Sequence edits in a minibinder against a Thermoflavifilum thioredoxin domain-containing protein

Target, a thioredoxin domain-containing protein from Thermoflavifilum: MKPLFFISLFLMISMQLSAQQQSPKVLTGPIQESMLANDPAFPWFYLGVNAYQPDSLSLARIREQKDLFQVVAFIGTWDSVTMRVLPAFFKTMILTGYPLNQLTIYGLDEKLNGAERWKKKYAIQTVPTFVILKGKQTLGILAPPFTQPIEVSLAHLLQPPAE

Starting binder: DVIDLSEIGAKNIKTKIKNGLVTVIAEVDPNVDEDLVMKIAKKNGFILALDLYEKDGKLKQDLYLVRRKTDDEEEDDD

Co-folded model of the target and the binder:
Amino acid sequence: MKPLFFISLFLMISMQLSAQQQSPKVLTGPIQESMLANDPAFPWFYLGVNAYQPDSLSLARIREQKDLFQVVAFIGTWDSVTMRVLPAFFKTMILTGYPLNQLTIYGLDEKLNGAERWKKKYAIQTVPTFVILKGKQTLGILAPPFTQPIEVSLAHLLQPPAE
Amino acid sequence: DVIDLSEIGAKNIKTKIKNGLVTVIAEVDPNVDEDLVMKIAKKNGFILALDLYEKDGKLKQDLYLVRRKTDDEEEDDD
């Protein structure tokens, strides 16, 4: 067996992947979901929405309260965690009938510039970050690291108080 | 009709315009051609979600289509 041959093949594959690497398209400022769904620069959005299967108990909890909370999302269209989590969030919102007029989305650049007043108010340090609001009250902030599916974490914030 | 779903064999089609959204919910075959559904949804400006579930021992699939309403679309009365 000739390990030199396998090393050379691996290096060729790595070079080919690097040469095909593309700079991600960066959206900053207010985003509507159609900007992600219809732009071929963001295939991860539509494909991710189609593939994700949310937790059904979480869906039921969110559906019960869909008219009672607002979401302000801070995302990076260049960010790999956003590419995984944002489609899962949208699948959850669609299946629960969440009113999208209660959702505000801001794009941040790779230096996390954008929406500075909101960033300072909620101490936004990562993307994606979801600020969950009920009226003037902040119910919670969902941000990396995501140790549970996004809809599970959201449903936990919506649990009725014990008393 | 806000979207023609006859090509994919959708049934029990319900459309609601409320809360700034146009929402279409329909039943589709569990084996529906997902690429065709996606093409139709994108052509008509909708984001698509499929929900596969079991009812009475049989597989069922619901299709959800969502977009923002336009200013000339009136919301449903409730």
């Amino acid at each position: 067996m000739k390990p030199l041959f396998f090393i050379s093949l691996f290096l060729m594959i790595s070079m080919q992947l690097s040469a095909q690497q593309q700079s991600p398209k960066v959206l900053t400022g207010p985003i509507q979901e159609s900007m992600l769904a219809n732009d071929p620069a963001f295939p991860w959005f539509y494909l991710g929405v189609n593939a994700y299967q949310p937790d059904s108990l979480s869906l039921a909890r969110i559906r019960e309260q869909k008219d009672l909370f607002q979401v302000v999302a801070f995302i990076g269209t260049w960010d790999s965690v956003t590419m995984r989590v944002l489609p899962a969030f949208f699948k959850t919102m669609i299946l629960t009938g969440y009113p999208l007029n209660q959702l505000t989305i801001y794009g941040l650049d790779e230096k996390l510039n954008g929406a500075e007043r909101w960033k300072k108010k909620y101490a936004i340090q990562t993307v994606p970050t979801f600020v969950i609001l009920k009226g003037k009250q902040t119910l919670g902030i969902l941000a990396p690291p995501f140790t549970q599916p996004i809809e599970v974490s959201l449903a936990h914030l919506l649990q009725p108080p014990a008393e | 009709d806000v979207i023609d779903l006859s090509e994919i064999g959708a049934k029990n089609i319900k459309t609601k315009i409320k809360n700034g959204l146009v929402t279409v919910i329909a039943e589709v075959d569990p084996n529906v051609d997902e690429d065709l559904v996606m093409k139709i949804a994108k052509k008509n400006g909708f984001i698509l979600a499929l929900d596969l579930y079991e009812k009475d021992g049989k597989l069922k699939q619901d299709l959800y289509l969502v977009r923002r309403k336009t200013d000339d679309e009136e919301e449903d009365d409730d």

All structures and all effects of sequence changes described here are computed predictions, not measurements.

(1) The E34->D + K42->S variant's predicted binding parallels that of the starting design, which remains the current lead. Both edits lie in binder helix 1. Position 34 only grazes target N50 with either acidic side chain, while S42 trades the lysine's packing against target Y46 for a hydrogen bond to target N38. That lysine contact therefore appears replaceable.

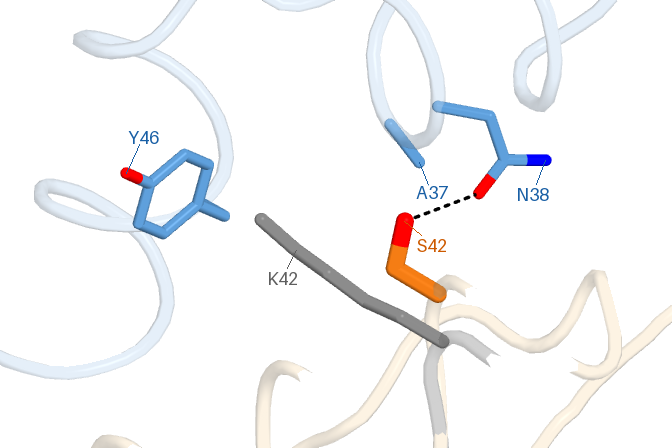
Binder edit K42->S with target A37, N38 and Y46, showing the old side chain in gray, the new one in orange and target residues in blue. Throughout, dashed lines are the polar contacts of just the one model drawn; the text follows the consensus of the predictions, so the two can differ.

(2) Predicted affinity after N19->G + M38->Q stands about level with that of the current lead, which is kept. Binder loop residue N19 rests against target P99 and makes a backbone hydrogen bond to target N101, whereas glycine only brushes them. In helix 1, Q38 preserves the methionine's contact with target Y46. The reduced loop contact seems tolerable in this pairing.

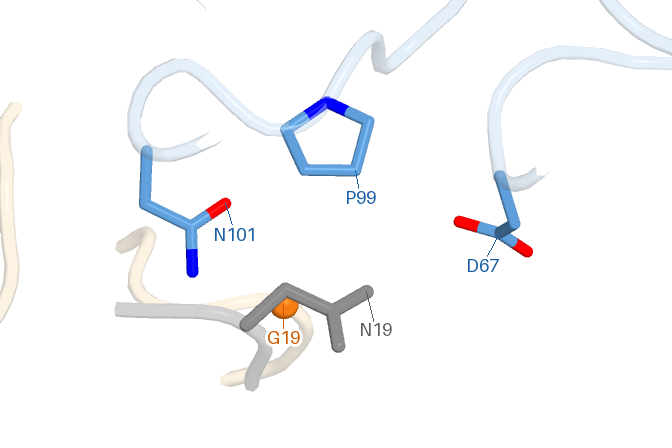
Binder edit N19->G with target D67, P99 and N101.

(3) Modelled binding strength for D51->I + R68->L is far lower than for the current lead. In the lead, D51 in binder strand 3 lies against target L95, and R68 in strand 4 contacts target Q32 and forms a salt bridge with target E33. The variant cannot be placed reliably on the target. Leucine cannot make that salt bridge, although either edit could be responsible.

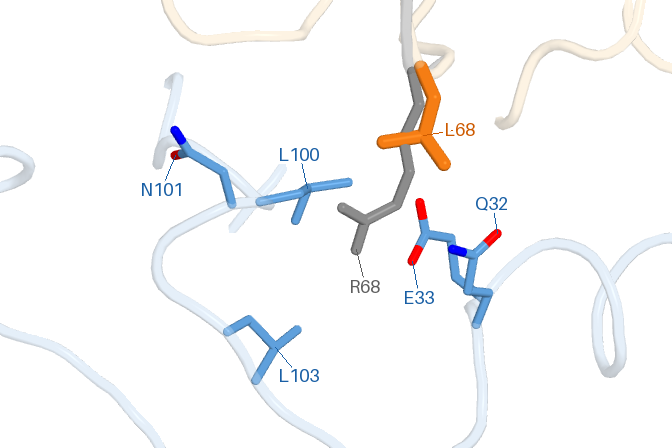
Binder edit R68->L, laid onto the earlier design's pose, with target Q32 and E33.

(4) Following M38->L + R68->L, the complex shows greatly impaired predicted binding. The edits replace the binder methionine that meets target Y46 and the arginine that meets target Q32 and E33, and again no dependable binding arrangement emerges. Because variant 3 shares R68->L, loss of the charge pair is a plausible common cause.

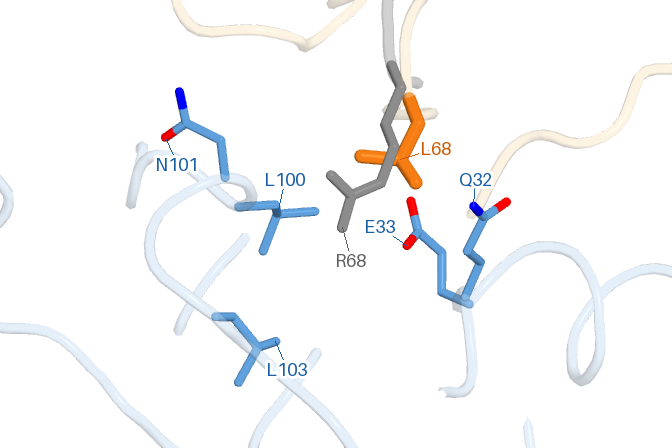
Binder edit R68->L with target Q32, E33 and L100.

(5) There is reason to expect that K42->R + R68->K makes binding much weaker than for the current lead. Binder R42 merely skims target A37 through P40 and Y46, where the lysine packs against Y46. Binder K68 hydrogen-bonds to target Q32 but loses the salt bridge to E33. Both edits conserve charge, suggesting that side-chain shape matters, perhaps through the reach of arginine's guanidinium group at 68.

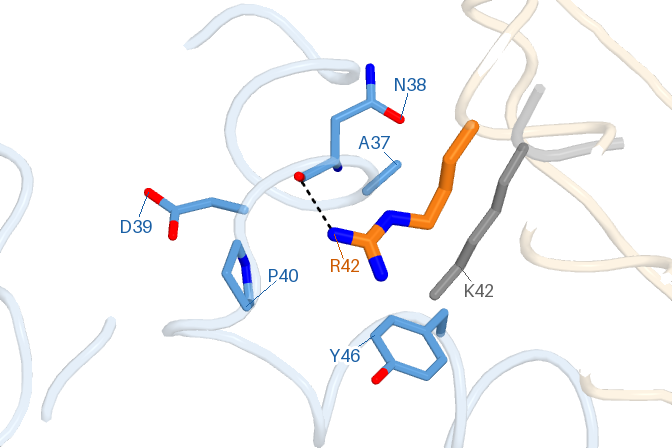
Binder edit K42->R with target A37, N38, D39, P40 and Y46.

(6) The E34->D + A49->E variant is predicted to underperform the current lead by a wide margin. In the lead, binder E34 hardly reaches target N50, while A49 in strand 3 nestles against target K91 and I94. The variant's own contacts are uncertain. Since E34->D is tolerated in variant 1, suspicion falls on glutamate at 49, which may be too large or polar for the site despite the nearby lysine.

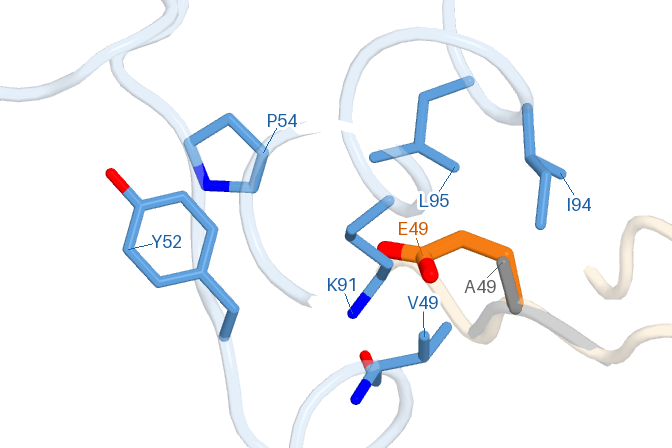
Binder edit A49->E, laid onto the earlier design's pose, with target K91, I94 and L95.

(7) Computed affinity after K42->W + R68->F stands far below that of the current lead. Binder W42 keeps contact with target Y46, adds N38 and P40, and hydrogen-bonds to the backbone of target A37. Binder F68 leaves target Q32 and E33 for N101, and binder L48 loses its packing against target Y46. The new aromatic contacts apparently cannot make up for these losses.

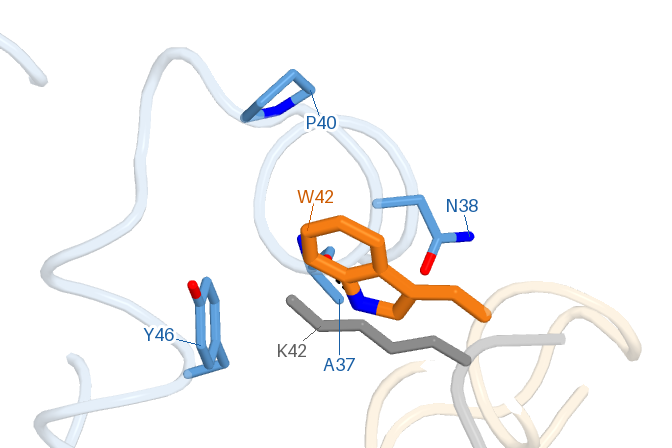
Binder edit K42->W with target A37, N38, P40 and Y46.

(8) Predicted binding strength for A41->L + V66->W is much lower than for the current lead. In binder helix 1, position 41 loses its faint contact with target Y46. In strand 4, V66 lightly touches target I94 and L100, whereas W66 presses against both and F90. Binder K42 also stops packing against target Y46. Added bulk at either position may disturb how the binder sits.

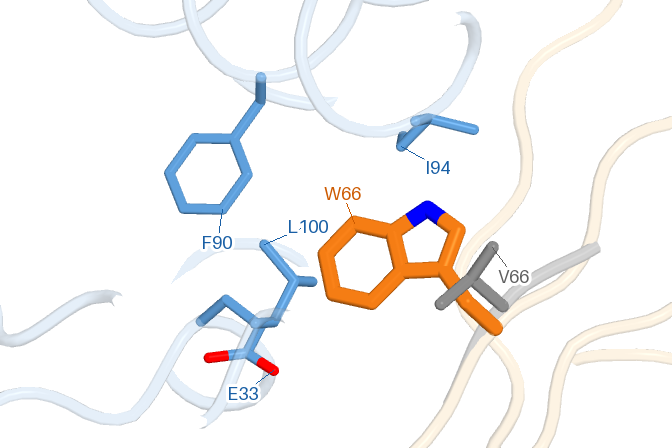
Binder edit V66->W with target E33, F90, I94 and L100.

(9) Following L21->H + L48->R, the complex shows impaired modelled binding relative to the current lead. H21 in binder strand 2 still meets target P99 and L100, and R48 in strand 3 still meets target Y46, while binder K42 shifts from target Y46 to N38. The contacts do not clearly explain the decline, though polar side chains may suit these largely nonpolar partners less well than leucine.

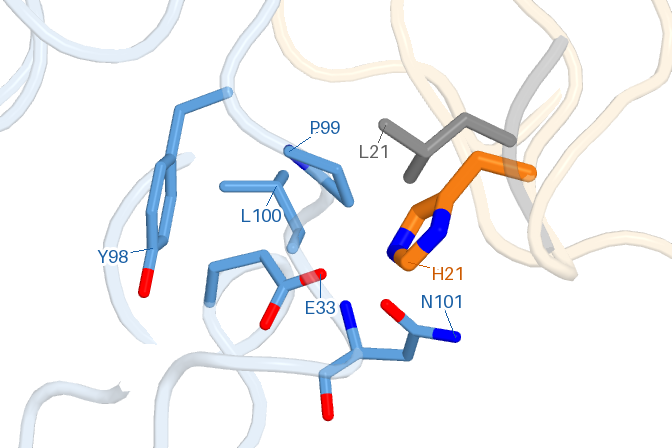
Binder edit L21->H with target E33, P99 and L100.

(10) L48->V + R68->W is expected to make binding far weaker than for the current lead. The shorter binder V48 gives up target Y46 and only grazes N50. Binder W68 lies against target E33 without pairing with its charge, and binder L21 loses its packing against target P99. This fits the inference that touching the glutamate is no substitute for a salt bridge.

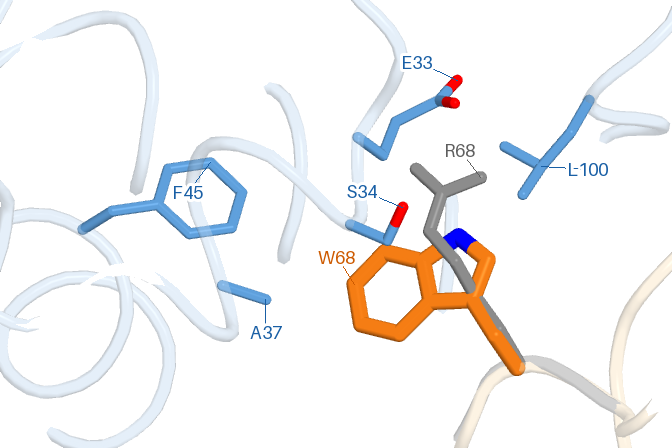
Binder edit R68->W, with the old binder laid onto the new pose, beside target E33, S34 and A37.

(11) The I8->V + L50->M variant outperforms the current lead in predicted binding, and both edits are carried forward. Binder loop position 8 has no persistent target contact before or after. In strand 3, L50 only brushes target N50 and K91, whereas M50 makes a backbone hydrogen bond to K91. Such a bond needs no particular side chain, so either edit might act by adjusting the strand's placement.

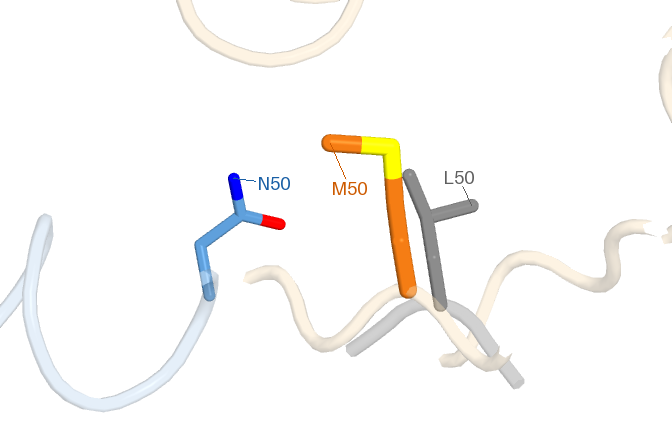
Binder edit L50->M with target N50.

(12) Expected affinity after N19->W + E34->N stands far below that of the current lead. The edits replace the binder asparagine beside target P99 and N101 and the glutamate at the fringe of target N50, and the resulting complex is too uncertain to interpret. Glycine is tolerated at 19 in variant 2, so crowding by tryptophan is plausible, but the lost charge at 34 may also matter.

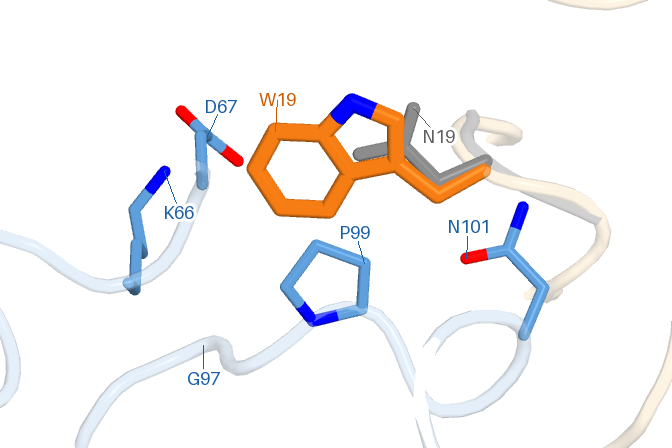
Binder edit N19->W, laid onto the earlier design's pose, with target D67, P99 and N101.

(13) Computed binding strength for M38->I + V66->I seems level with the current lead, and neither edit is retained. Binder I38 keeps the methionine's contacts with target Y46 and N50 but drops L47. Binder I66 keeps target I94 and adds L100. These modest hydrophobic changes may each be neutral or may offset one another.

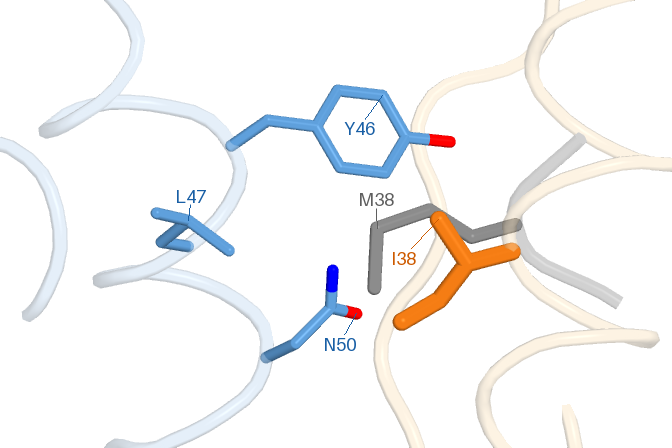
Binder edit M38->I with target Y46, L47 and N50.

(14) Following I47->R + L52->S, predicted binding is severely impaired relative to the current lead. In the lead's strand 3, I47 fits against target E33, A37 and I94, while L52 scarcely reaches target Q53. The variant finds no reliable placement. Arginine may be ill suited to the partly nonpolar patch, even with target E33 nearby, and serine could weaken the binder's own packing.

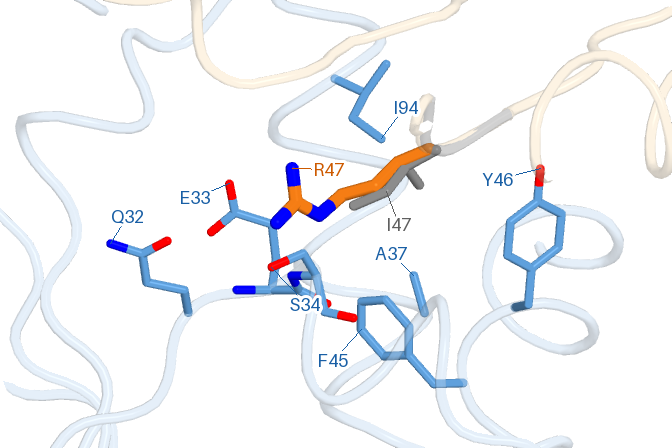
Binder edit I47->R, laid onto the earlier design's pose, with target E33, A37 and I94.

(15) There is reason to expect that L21->F + M50->L makes binding stronger, and this variant becomes the current lead. Binder F21 keeps the leucine's contact with target L100 and exchanges P99 for E33 and N101, perhaps because its broad ring spans this surface better. The restored binder L50 keeps the backbone hydrogen bond to target K91, so that bond does not require methionine. Binder N19 now packs against target N101 in place of hydrogen bonding, and binder F46 and L48 lose interactions with target Y46. Neither edit is tested alone.

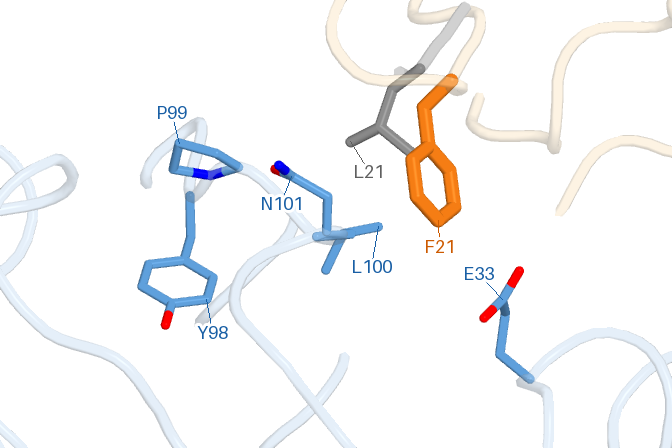
Binder edit L21->F with target E33, P99, L100 and N101.

(16) The M38->H + L48->Q variant underperforms the current lead in modelled binding. Binder position 38 moves from target N50 to Y46 and hydrogen-bonds to the backbone of target A37. Binder Q48 hydrogen-bonds to target N50, which the leucine only skims. Other hydrogen bonds appear, but packing is lost between binder N19 and target N101 and between binder V66 and target I94. The added polar contacts may not repay those losses and the cost of shedding water.

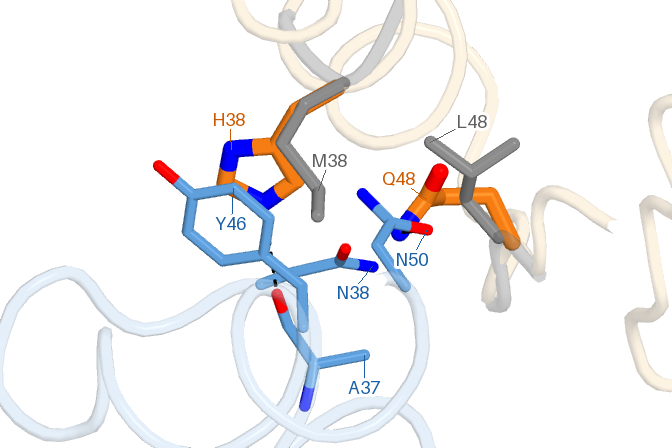
Binder edits M38->H + L48->Q, with the old binder laid onto the new pose, beside target A37, N38, Y46 and N50.

(17) Predicted affinity after F21->L + L50->K stands far below that of the current lead. Binder L21 returns to target P99 and L100, giving up E33 and N101, and binder I47 loses target F90. Binder K50 retains the backbone hydrogen bond to target K91 and lies against target N50. Both removing the ring and placing a positive charge near target K91 could contribute.

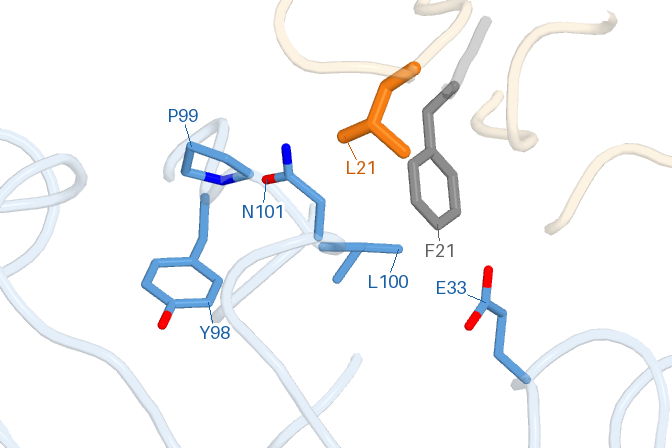
Binder edit F21->L with target E33, P99, L100 and N101.

(18) Modelled binding strength for I47->V + R68->P is far lower than for the current lead. In the lead, binder I47 contacts target E33, A37 and F90, and binder R68 engages target Q32 and E33. No trustworthy complex is obtained for the variant. Proline removes the charge and may distort strand 4, while valine may underfill the isoleucine's site.

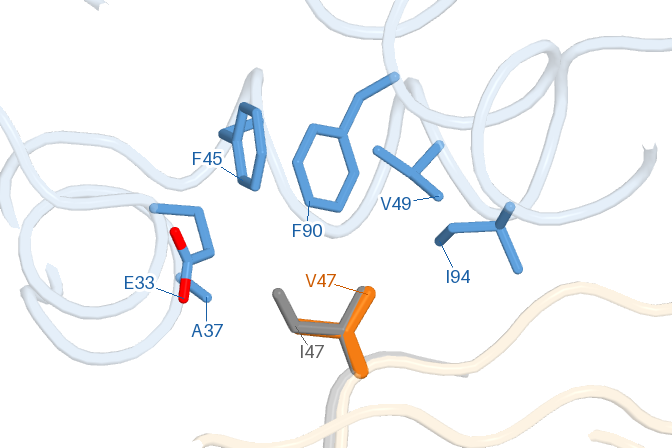
Binder edit I47->V, laid onto the earlier design's pose, with target E33, A37 and F90.

The best design overall is variant 15, which differs from the start by I8->V + L21->F and is predicted to bind far better.

Final binder: DVIDLSEVGAKNIKTKIKNGFVTVIAEVDPNVDEDLVMKIAKKNGFILALDLYEKDGKLKQDLYLVRRKTDDEEEDDD

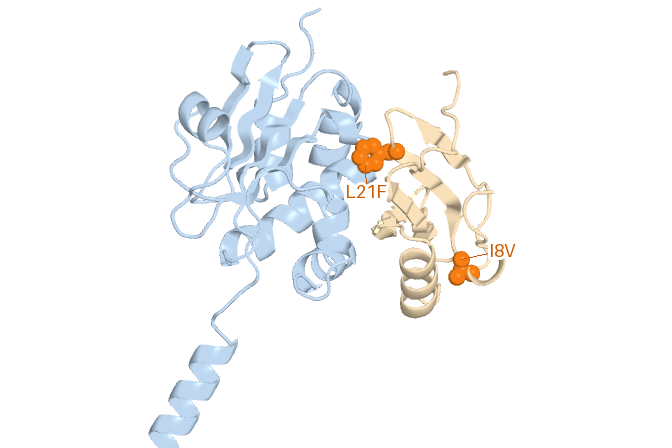
The whole final complex, with the target in pale blue, the binder in pale orange and side chains that differ from the start as orange spheres.

The predictions favor an interface carried by binder strands 2 to 4, combining nonpolar packing with a salt bridge. Binder R68 supplies that bridge to target E33. Every variant replacing it, even with lysine, fares far worse, although each carries a second edit. The favored binder side chains nearby are phenylalanine at 21 against target E33, L100 and N101, isoleucine at 47 against target E33, A37 and F90, and a small alanine at 49 against target K91 and I94. Binder D51, Y64 and a medium aliphatic residue at 66 together cover target I94, L95 and L100. Leucine or methionine suits binder position 50, with its backbone hydrogen bond to target K91, and any benefit from binder V8 is probably indirect.

The predictions allow more freedom in binder helix 1 and accept glycine at loop position 19. Within the limits of paired edits, they argue against tryptophan at binder positions 19 or 66, new charges at 47 through 50, and extra contacts gained at the expense of the salt bridge or the central packing.